Swaps at the interface of a 64-residue binder for an EndoVII-like phage protein

One glutamate stands out at this site, the only acidic residue in a patch otherwise rich in lysines, greasy side chains and a few aromatics. A binder here must offer positive or hydrogen-bonding groups to that glutamate, negative charge to the lysines, and greasy surface to the rest. The target is the possible EndoVII packaging and recombination endonuclease from Firehammervirus, perhaps only one domain of it. None of the binders described here has been made or tested; the structures and the effects on binding are all computed.

Target sequence: MQDLKPRELKTYEIEELIVLNTKTAKELRDSMVESNPICPLCGSKIFNPVLDHKHSKKQENLGVQGAGLVRNVICSTCNIFLGKMENNYKRYRIQNLSDFLRNAANYLETDTTPYVYPSEAKKLKEIFPKSLYNKLIKAIHLETKKDINYIKKKIKHTKYLSQKTKDLLISYGLYS
Starting binder sequence: MSRRFSSSELRRLRRIRARALRYFNSPDGDDDDVTEEERDDFIILYIMLAFVGPALRRALRRSR

Predicted structure:
Amino acid sequence: MQDLKPRELKTYEIEELIVLNTKTAKELRDSMVESNPICPLCGSKIFNPVLDHKHSKKQENLGVQGAGLVRNVICSTCNIFLGKMENNYKRYRIQNLSDFLRNAANYLETDTTPYVYPSEAKKLKEIFPKSLYNKLIKAIHLETKKDINYIKKKIKHTKYLSQKTKDLLISYGLYS
Amino acid sequence: MSRRFSSSELRRLRRIRARALRYFNSPDGDDDDVTEEERDDFIILYIMLAFVGPALRRALRRSR
Repeated sequence: MQDLKPRELKTYEIEELIVLNTKTAKELRDSMVESNPICPLCGSKIFNPVLDHKHSKKQENLGVQGAGLVRNVICSTCNIFLGKMENNYKRYRIQNLSDFLRNAANYLETDTTPYVYPSEAKKLKEIFPKSLYNKLIKAIHLETKKDINYIKKKIKHTKYLSQKTKDLLISYGLYS
Repeated sequence: MSRRFSSSELRRLRRIRARALRYFNSPDGDDDDVTEEERDDFIILYIMLAFVGPALRRALRRSR
């Protein structure tokens, strides 16, 4: 099931390398966009194209598993985002960036649990509409004959309209 | 649609009304026993009274 060998990129011999200058790099970039205008990272039409390359480490020989060589043309925004990950992943104890990204893609598409995280719980509550609140206060006043400030104090916890209460009022035709 | 409340619903509303009247008539220091479910029940009762009015109030009194 799991491949135990690291995925190896093609190694180029020195004789196979094609050296670019600024002009020919721009021409290659433009040619690659013309051949395929879809960014291989985001899947959208390439935005502000950049010629992406595999960065070599200080002690790496050019061409060894693609070191220093052009990968493809991608969006400038995709290049920045990928570069941030490529430069920083070891700080987060990630051993292999490709494996992490593959796992993350699957993980983000895994179903959640029904547990509402504490800071999200306030989204279950609608702020009690002012017109409905005023009707509530008036109805309590008519039933109890207590003054308005006393009633407001007694119902100070009625700041939010719960989903259960909202649904029940809708079922009786008393709220939309 | 003039009538919307079954006999069992009216009986439940009468119990809620009795509890609500005790709560609002009690002194300030005695309101700690009201559950969140009871507070929701009070809200529903008084909103129903606000919208249906005298007819519902009369119906809630009849079962004394």

The glutamate is Glu143, on a target helix. In the starting model, binder residues Arg17 and Arg57 form salt bridges with it, and Tyr46 and Leu49 lie against it. The binder's second helix also covers the target's Leu132, Leu136, Ala139, Ile140, Thr165 and Leu168. Its first helix and the acidic loop that follows face the target's Lys153 and Lys154. Each trial below is compared with the incumbent, the best design so far.

The first trial makes one swap, p.Ile47Leu, in the middle of the binder's second helix. It is predicted to be helpful, and Leu47 enters the incumbent. Ile47 sits against the target's Leu132, Leu136 and Leu169; Leu47 keeps all three and adds Lys135. The likely reason is that leucine, equally greasy but differently branched, fills this pocket a little better.

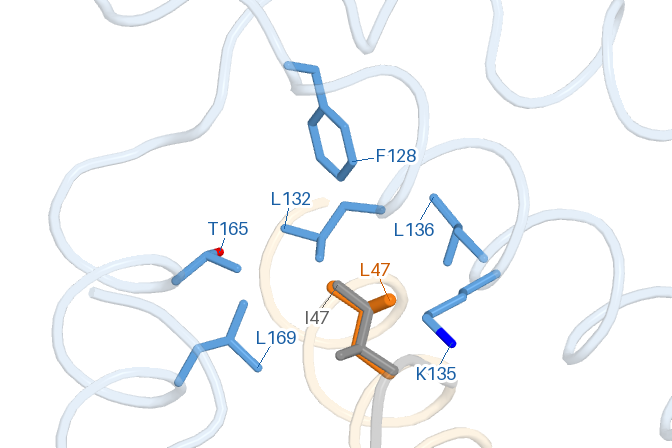
Close-up of p.Ile47Leu, with the old side chain gray, the new one orange, and target residues Phe128, Leu132, Lys135, Leu136, Thr165 and Leu169 blue. The close-ups each come from a single predicted structure, whose polar contacts are dashed; the description keeps to bonds found in a majority of the models.

Next door, the second trial tests p.Leu45Tyr. The swap is predicted to be harmless, with no real change, so the incumbent stays. Leu45 has no lasting contact with the target, whereas Tyr45 hydrogen-bonds to Glu143 and rests on it. Meanwhile Leu49 and Arg57 lose their hold on the same glutamate, so the new contact may simply replace old ones.

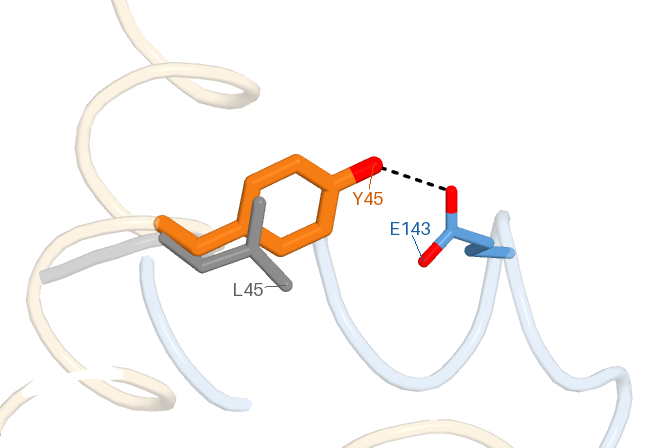
Close-up of p.Leu45Tyr beside target residue Glu143.

The third trial pairs p.Ile44Asn with p.Tyr46Val, both on the second helix. Together they are predicted to be strongly harmful, and the incumbent stands. Asn44 still touches the target's Thr165 and Leu168 and gains a hydrogen bond to Thr165. Val46 reaches Leu136, Ala139 and Ile140 but no longer Glu143. Losing the large aromatic ring at 46 may contribute, though the pair cannot be separated here.

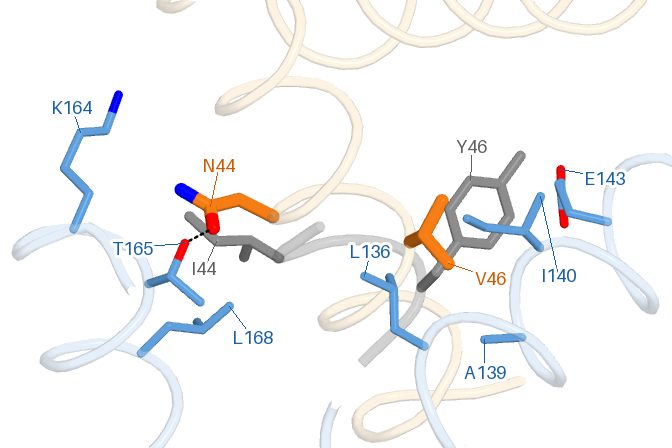
Close-up of p.Tyr46Val and p.Ile44Asn, with target residues Leu136, Ala139, Ile140, Glu143, Lys164, Thr165 and Leu168.

In the fourth trial, p.Leu45Tyr returns alongside p.Tyr46Phe. This pair is predicted to be helpful, and both swaps are carried forward. Tyr45 again hydrogen-bonds to Glu143. Phe46 keeps Tyr46's contacts with Ala139, Ile140 and Glu143 and adds Leu136. Since Tyr45 alone changed little, the gain probably depends on Phe46, by itself or in combination; a ring without a hydroxyl suits these greasy neighbors.

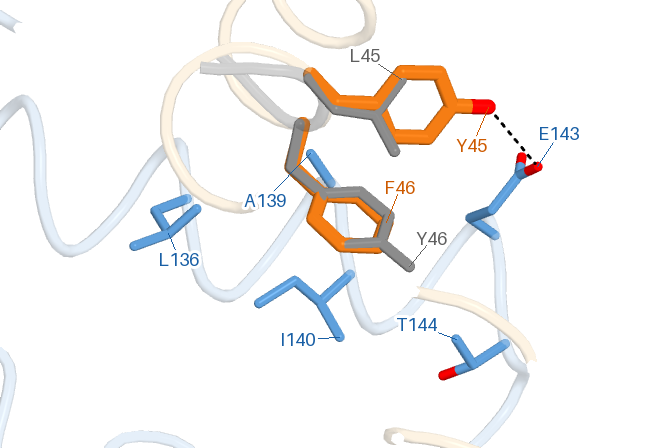
Close-up of p.Tyr46Phe and p.Leu45Tyr, with target residues Leu136, Ala139, Ile140, Glu143 and Thr144.

The fifth trial combines p.Gly29Leu in the loop with p.Asp40Ile and p.Phe46Leu on the second helix. The trio is predicted to be harmless, about level with the incumbent, which is kept. Leu29 retains the backbone hydrogen bond to Lys154. Ile40 gives up Asp40's hydrogen bonds to Ser162 and Thr165 and lies against Lys164 instead. Leu46 loses only Glu143. Gains and losses may be cancelling, but the contacts cannot say which.

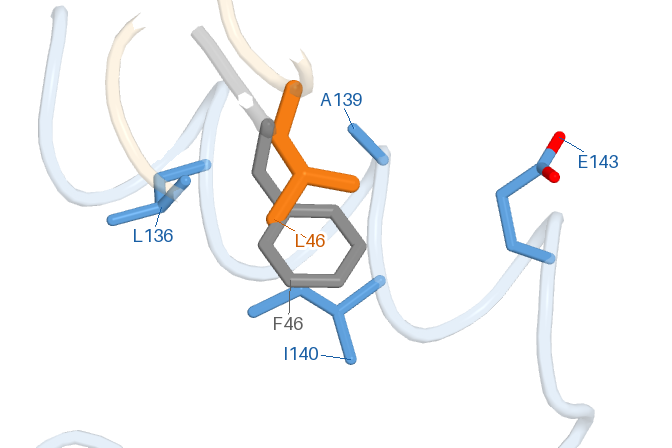
Close-up of p.Phe46Leu, with target residues Leu136, Ala139, Ile140 and Glu143.

On the first helix, the sixth trial makes the swap p.Tyr23Trp. It is predicted to be harmful, so Tyr23 stays. Tyr23 lies on Lys154 and makes two hydrogen bonds there, one from its own backbone and one from its side chain to the lysine's backbone. Trp23 loses the side-chain bond and gains contact with Ile155, while the nearby salt bridge from Asp30 to Lys156 disappears. The bulkier ring may be too large for this spot.

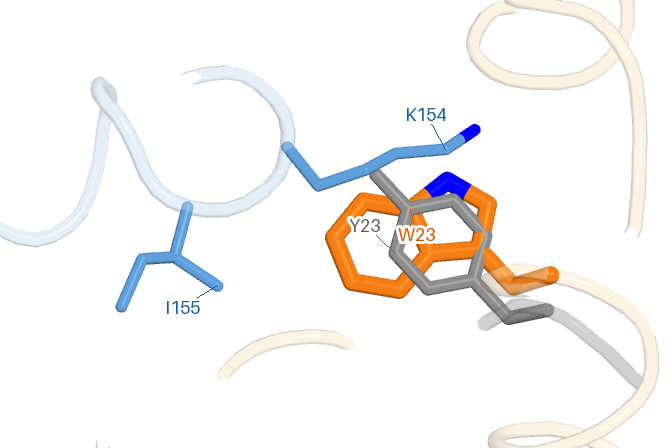
Close-up of p.Tyr23Trp, with target residues Lys154 and Ile155.

The seventh trial is p.Glu37Tyr, near the start of the second helix. This swap is predicted to be harmful, and the incumbent keeps Glu37. The glutamate only grazes Lys164; Tyr37 rests fully on that lysine and adds a backbone hydrogen bond to it. More contact does not mean a better prediction here, perhaps because a negative charge beside a lysine has been removed.

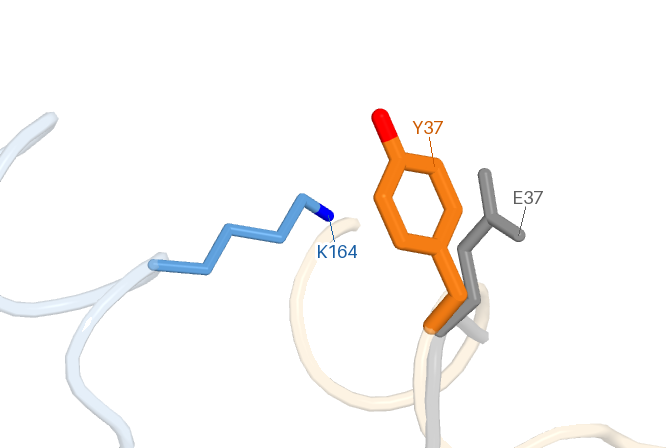
Close-up of p.Glu37Tyr beside target residue Lys164.

Three first-helix swaps make up the eighth trial: p.Leu21Phe, p.Tyr23Arg and p.Phe24Leu. As a set they are predicted to be strongly harmful, and none is kept. Phe21 touches Glu143 and Thr144 more firmly than Leu21 did. Arg23 keeps the side-chain hydrogen bond to the backbone of Lys154 but loses the ring's contact and the backbone bond. Leu24 lets go of Thr144 and Ile155. Placing a positive arginine near a lysine may be part of the cost.

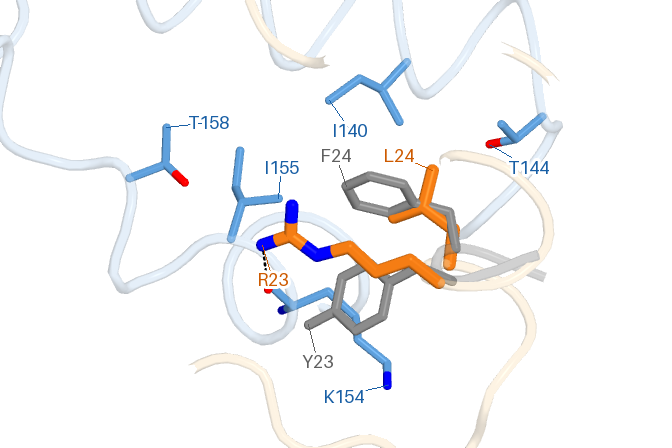
Close-up of p.Phe24Leu and p.Tyr23Arg, with target residues Ile140, Thr144, Lys154, Ile155 and Thr158.

The ninth trial joins p.Met1Val, p.Glu37Leu and p.Phe46Tyr. The combination is predicted to be harmful, and the incumbent is unchanged. Val1 picks up Leu174, and Leu37 settles on Lys164. Tyr46 gains a hydrogen bond to Glu143 but loses Leu136. One possible reason is that Leu37, like Tyr37 before it, removes a negative charge near Lys164, but the three swaps are not separated.

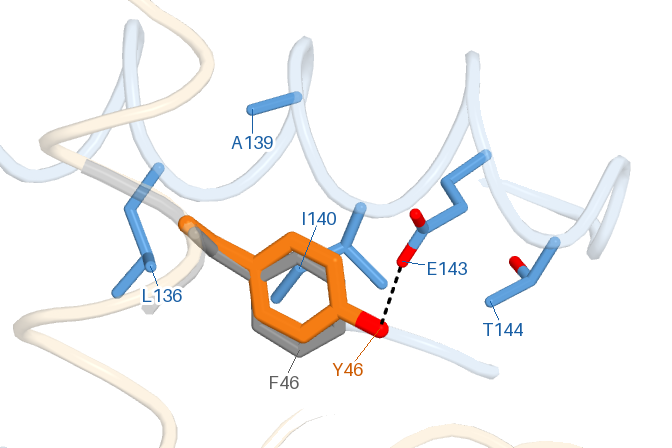
Close-up of p.Phe46Tyr, with target residues Leu136, Ala139, Ile140, Glu143 and Thr144.

For the tenth trial the swap is p.Ala50Arg, on the second helix. It is predicted to be harmful, and Ala50 remains. The small alanine brushes Lys135 and Ala139. Arg50 lies on Ala139 but brings its positive charge close to Lys138, and repulsion between the two is the probable problem.

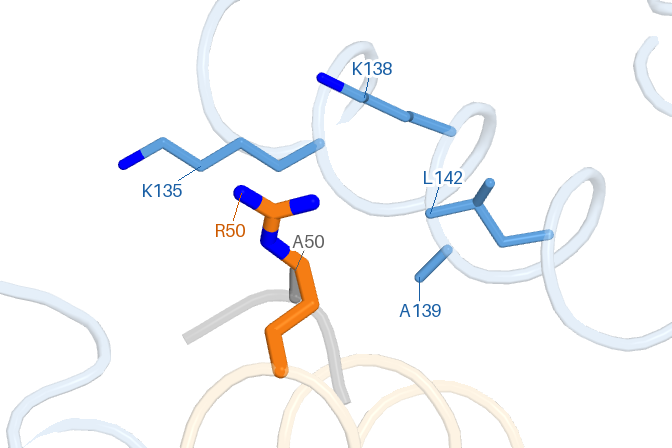
Close-up of p.Ala50Arg, with target residues Lys135, Lys138, Ala139 and Leu142.

The eleventh trial makes the swaps p.Asp32Met, in the loop, and p.Phe46Asn. Together they are predicted to be strongly harmful, and neither is adopted. Asp32 forms a salt bridge with Lys156 and a hydrogen bond to His157; Met32 makes no lasting contact. Phe46 covers four target residues, while Asn46 keeps only Ile140. An uncharged methionine cannot pair with a lysine, which may explain part of the loss, though the share of each swap is unknown.

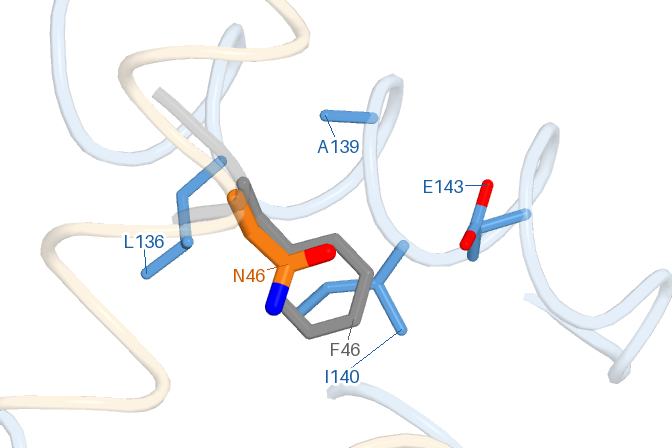
Close-up of p.Phe46Asn, with target residues Leu136, Ala139, Ile140 and Glu143.

Swaps at three separate positions form the twelfth trial: p.Tyr23Asp, p.Asp40Asn and p.Met48Trp. The set is predicted to be strongly harmful, and the incumbent stays. Before the change, Tyr23 holds Lys154, Asp40 hydrogen-bonds to Ser162 and Thr165, and Met48 lies on Tyr172. Afterwards the model cannot place the binder reliably, so there are no new contacts to interpret and no single swap to blame.

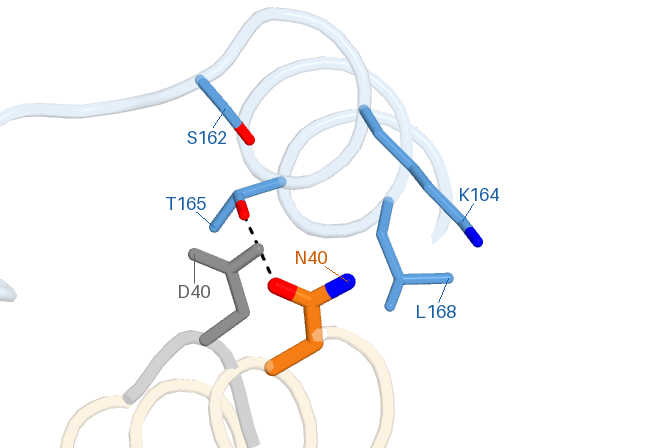
Close-up of p.Asp40Asn, with target residues Ser162, Lys164, Thr165 and Leu168.

The thirteenth trial tests p.Phe46Leu by itself. Alone, the swap is predicted to be strongly harmful, and Phe46 is retained. Leu46 still meets Leu136, Ala139 and Ile140 but loses Glu143, and the loop contacts from Gly29 to Lys154 and Asp30 to Lys156 vanish. The smaller, non-aromatic side chain may cover too little. Why the same swap was tolerated alongside Leu29 and Ile40 is not clear from the contacts.

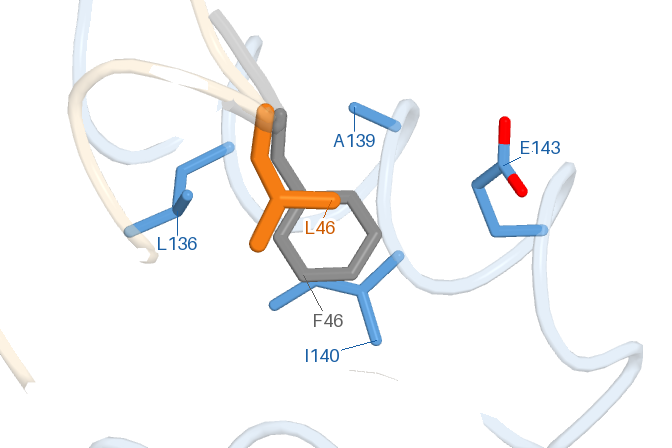
Close-up of p.Phe46Leu tested alone, with target residues Leu136, Ala139, Ile140 and Glu143.

The fourteenth trial brings together p.Leu47Met and p.Leu49Tyr. This pair is predicted to be strongly harmful, and both leucines stay. Met47 loses Lys135 but keeps Leu132, Leu136 and Leu169. Tyr49 keeps Glu143 and adds Ala139. Farther away, Glu9 loses its hydrogen bond to Tyr172 and Asp30 its salt bridge to Lys156. These changes look too modest to explain so large a drop.

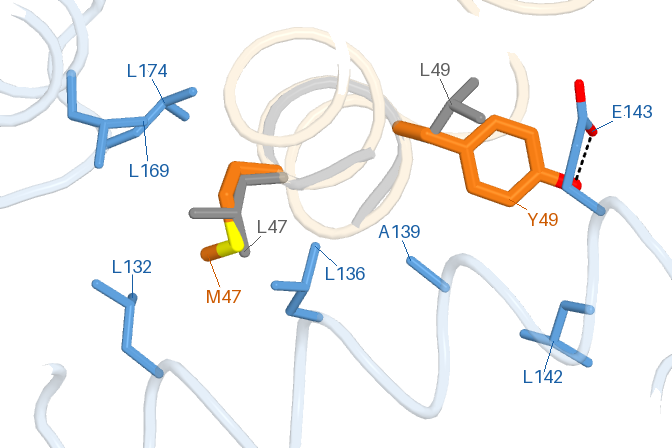
Close-up of p.Leu47Met and p.Leu49Tyr, with target residues Leu132, Leu136, Ala139, Leu142, Glu143, Leu169 and Leu174.

The fifteenth trial changes three second-helix residues: p.Met48Leu, p.Leu49Arg and p.Val52Phe. The trio is predicted to be helpful, and all three join the incumbent. Leu48 stays on Tyr172. Arg49 forms a salt bridge with Glu143, where Leu49 could only lie against it, while Arg57 gives up its own. Phe52 now covers Tyr172 and Leu174, where Val52 merely skimmed Leu174. Pairing opposite charges at Glu143 plausibly helps, but the credit belongs to the set.

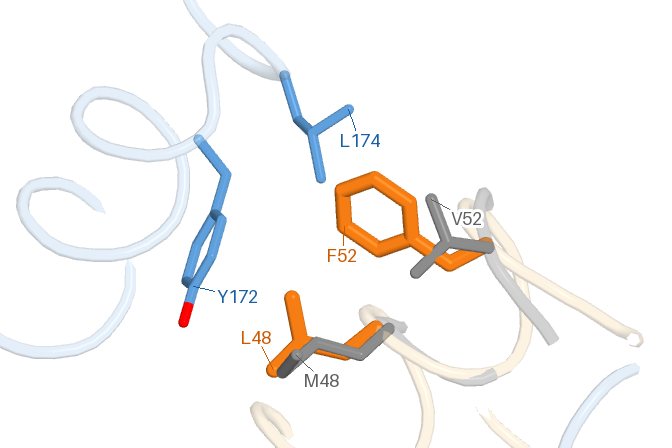
Close-up of p.Met48Leu and p.Val52Phe, with target residues Tyr172 and Leu174.

The sixteenth trial enlarges two residues, p.Asn25Tyr and p.Ile43Phe. The pair is predicted to be strongly harmful, and the incumbent holds. Tyr25 lies on Thr144 and Lys146, which Asn25 only grazed. Phe43 keeps Ile43's contacts with Phe128 and Thr158 and adds Leu136. Yet Tyr23 loses its side-chain hydrogen bond to Lys154. The added bulk may disturb a fit that was already close.

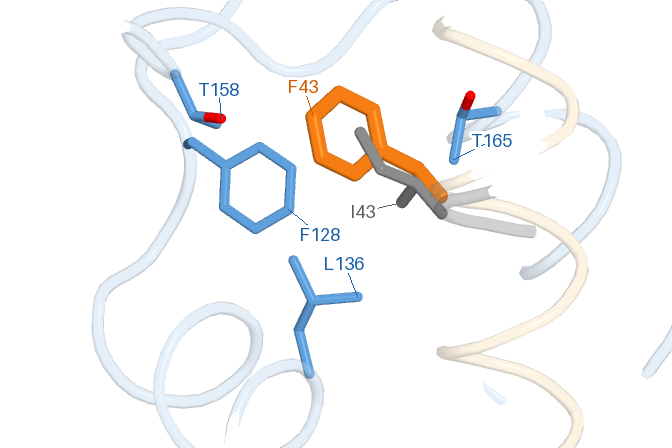
Close-up of p.Ile43Phe, with target residues Phe128, Leu136, Thr158 and Thr165.

In the seventeenth trial the swaps are p.Met1Ser, p.Tyr23Phe and p.Ile44Asn. They are predicted to be harmless together, with no clear change, and the incumbent is kept. Ser1 loses a faint touch on Tyr172. Phe23 keeps its place on Lys154 and its backbone hydrogen bond, losing only the side-chain one. Asn44 trades contact with Lys164 for a hydrogen bond to Thr165. That exchange of greasy for polar contact may roughly balance.

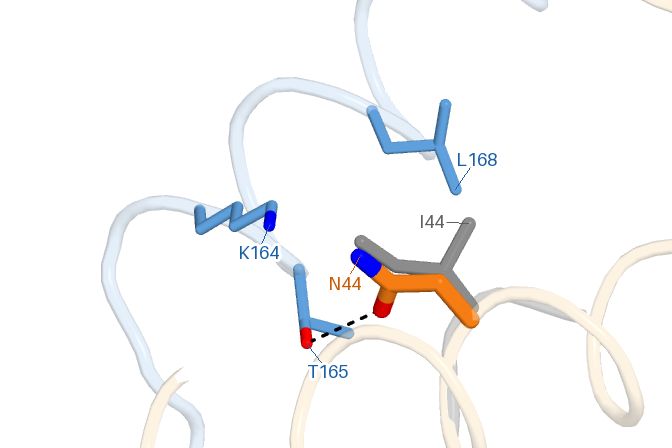
Close-up of p.Ile44Asn, with target residues Lys164, Thr165 and Leu168.

The eighteenth trial repeats p.Tyr23Phe, now with p.Arg57Pro. The pair is predicted to be harmless, level with the incumbent, which does not change. Phe23 again keeps the ring on Lys154 and the backbone hydrogen bond. Arg57 no longer had a lasting target contact, and Pro57 only brushes Glu143. With the ring preserved and an idle arginine replaced, little was probably at stake.

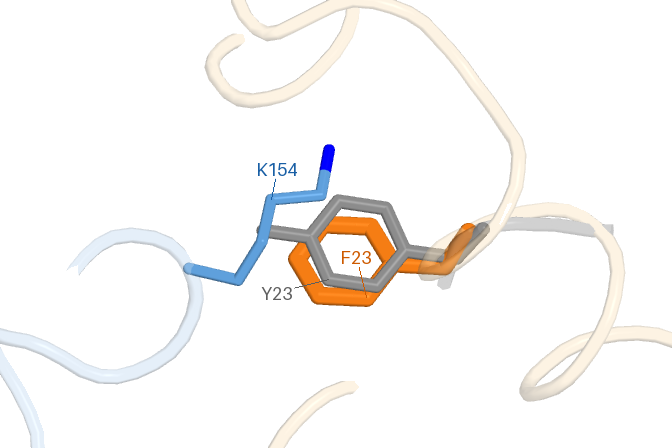
Close-up of p.Tyr23Phe beside target residue Lys154.

The best design overall is therefore the one from the fifteenth trial, predicted to be far better than the start. It carries six swaps: p.Leu45Tyr, p.Tyr46Phe, p.Ile47Leu, p.Met48Leu, p.Leu49Arg and p.Val52Phe.

Best binder sequence: MSRRFSSSELRRLRRIRARALRYFNSPDGDDDDVTEEERDDFIIYFLLRAFFGPALRRALRRSR

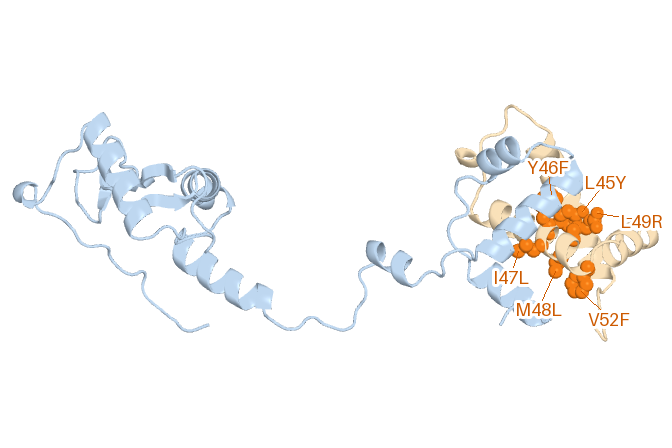
The whole final complex, target pale blue and binder pale orange, with the side chains that differ from the start shown as orange spheres.

The predictions favor a binder whose second helix carries most of the interface. Position 46 wants a phenylalanine over Leu136, Ala139 and Ile140; valine, asparagine and tyrosine all came with losses, in combinations, and leucine failed alone but not in one trio. Position 47 favors leucine. Around Glu143, Tyr45 and Arg49 look suitable, and Leu48 and Phe52 suit Tyr172 and Leu174, though 48, 49 and 52 were improved only as a group. Position 23 wants a tyrosine or phenylalanine on Lys154: tryptophan did worse, and arginine and aspartate appeared only in failing sets. Near the lysines, acidic residues such as Glu37 and Asp32 seem worth keeping, the latter with less certainty. What to avoid is added positive charge near Lys138, as at position 50, and, more tentatively, extra bulk at 25 and 43. More contact alone is a poor guide, as Tyr37 shows.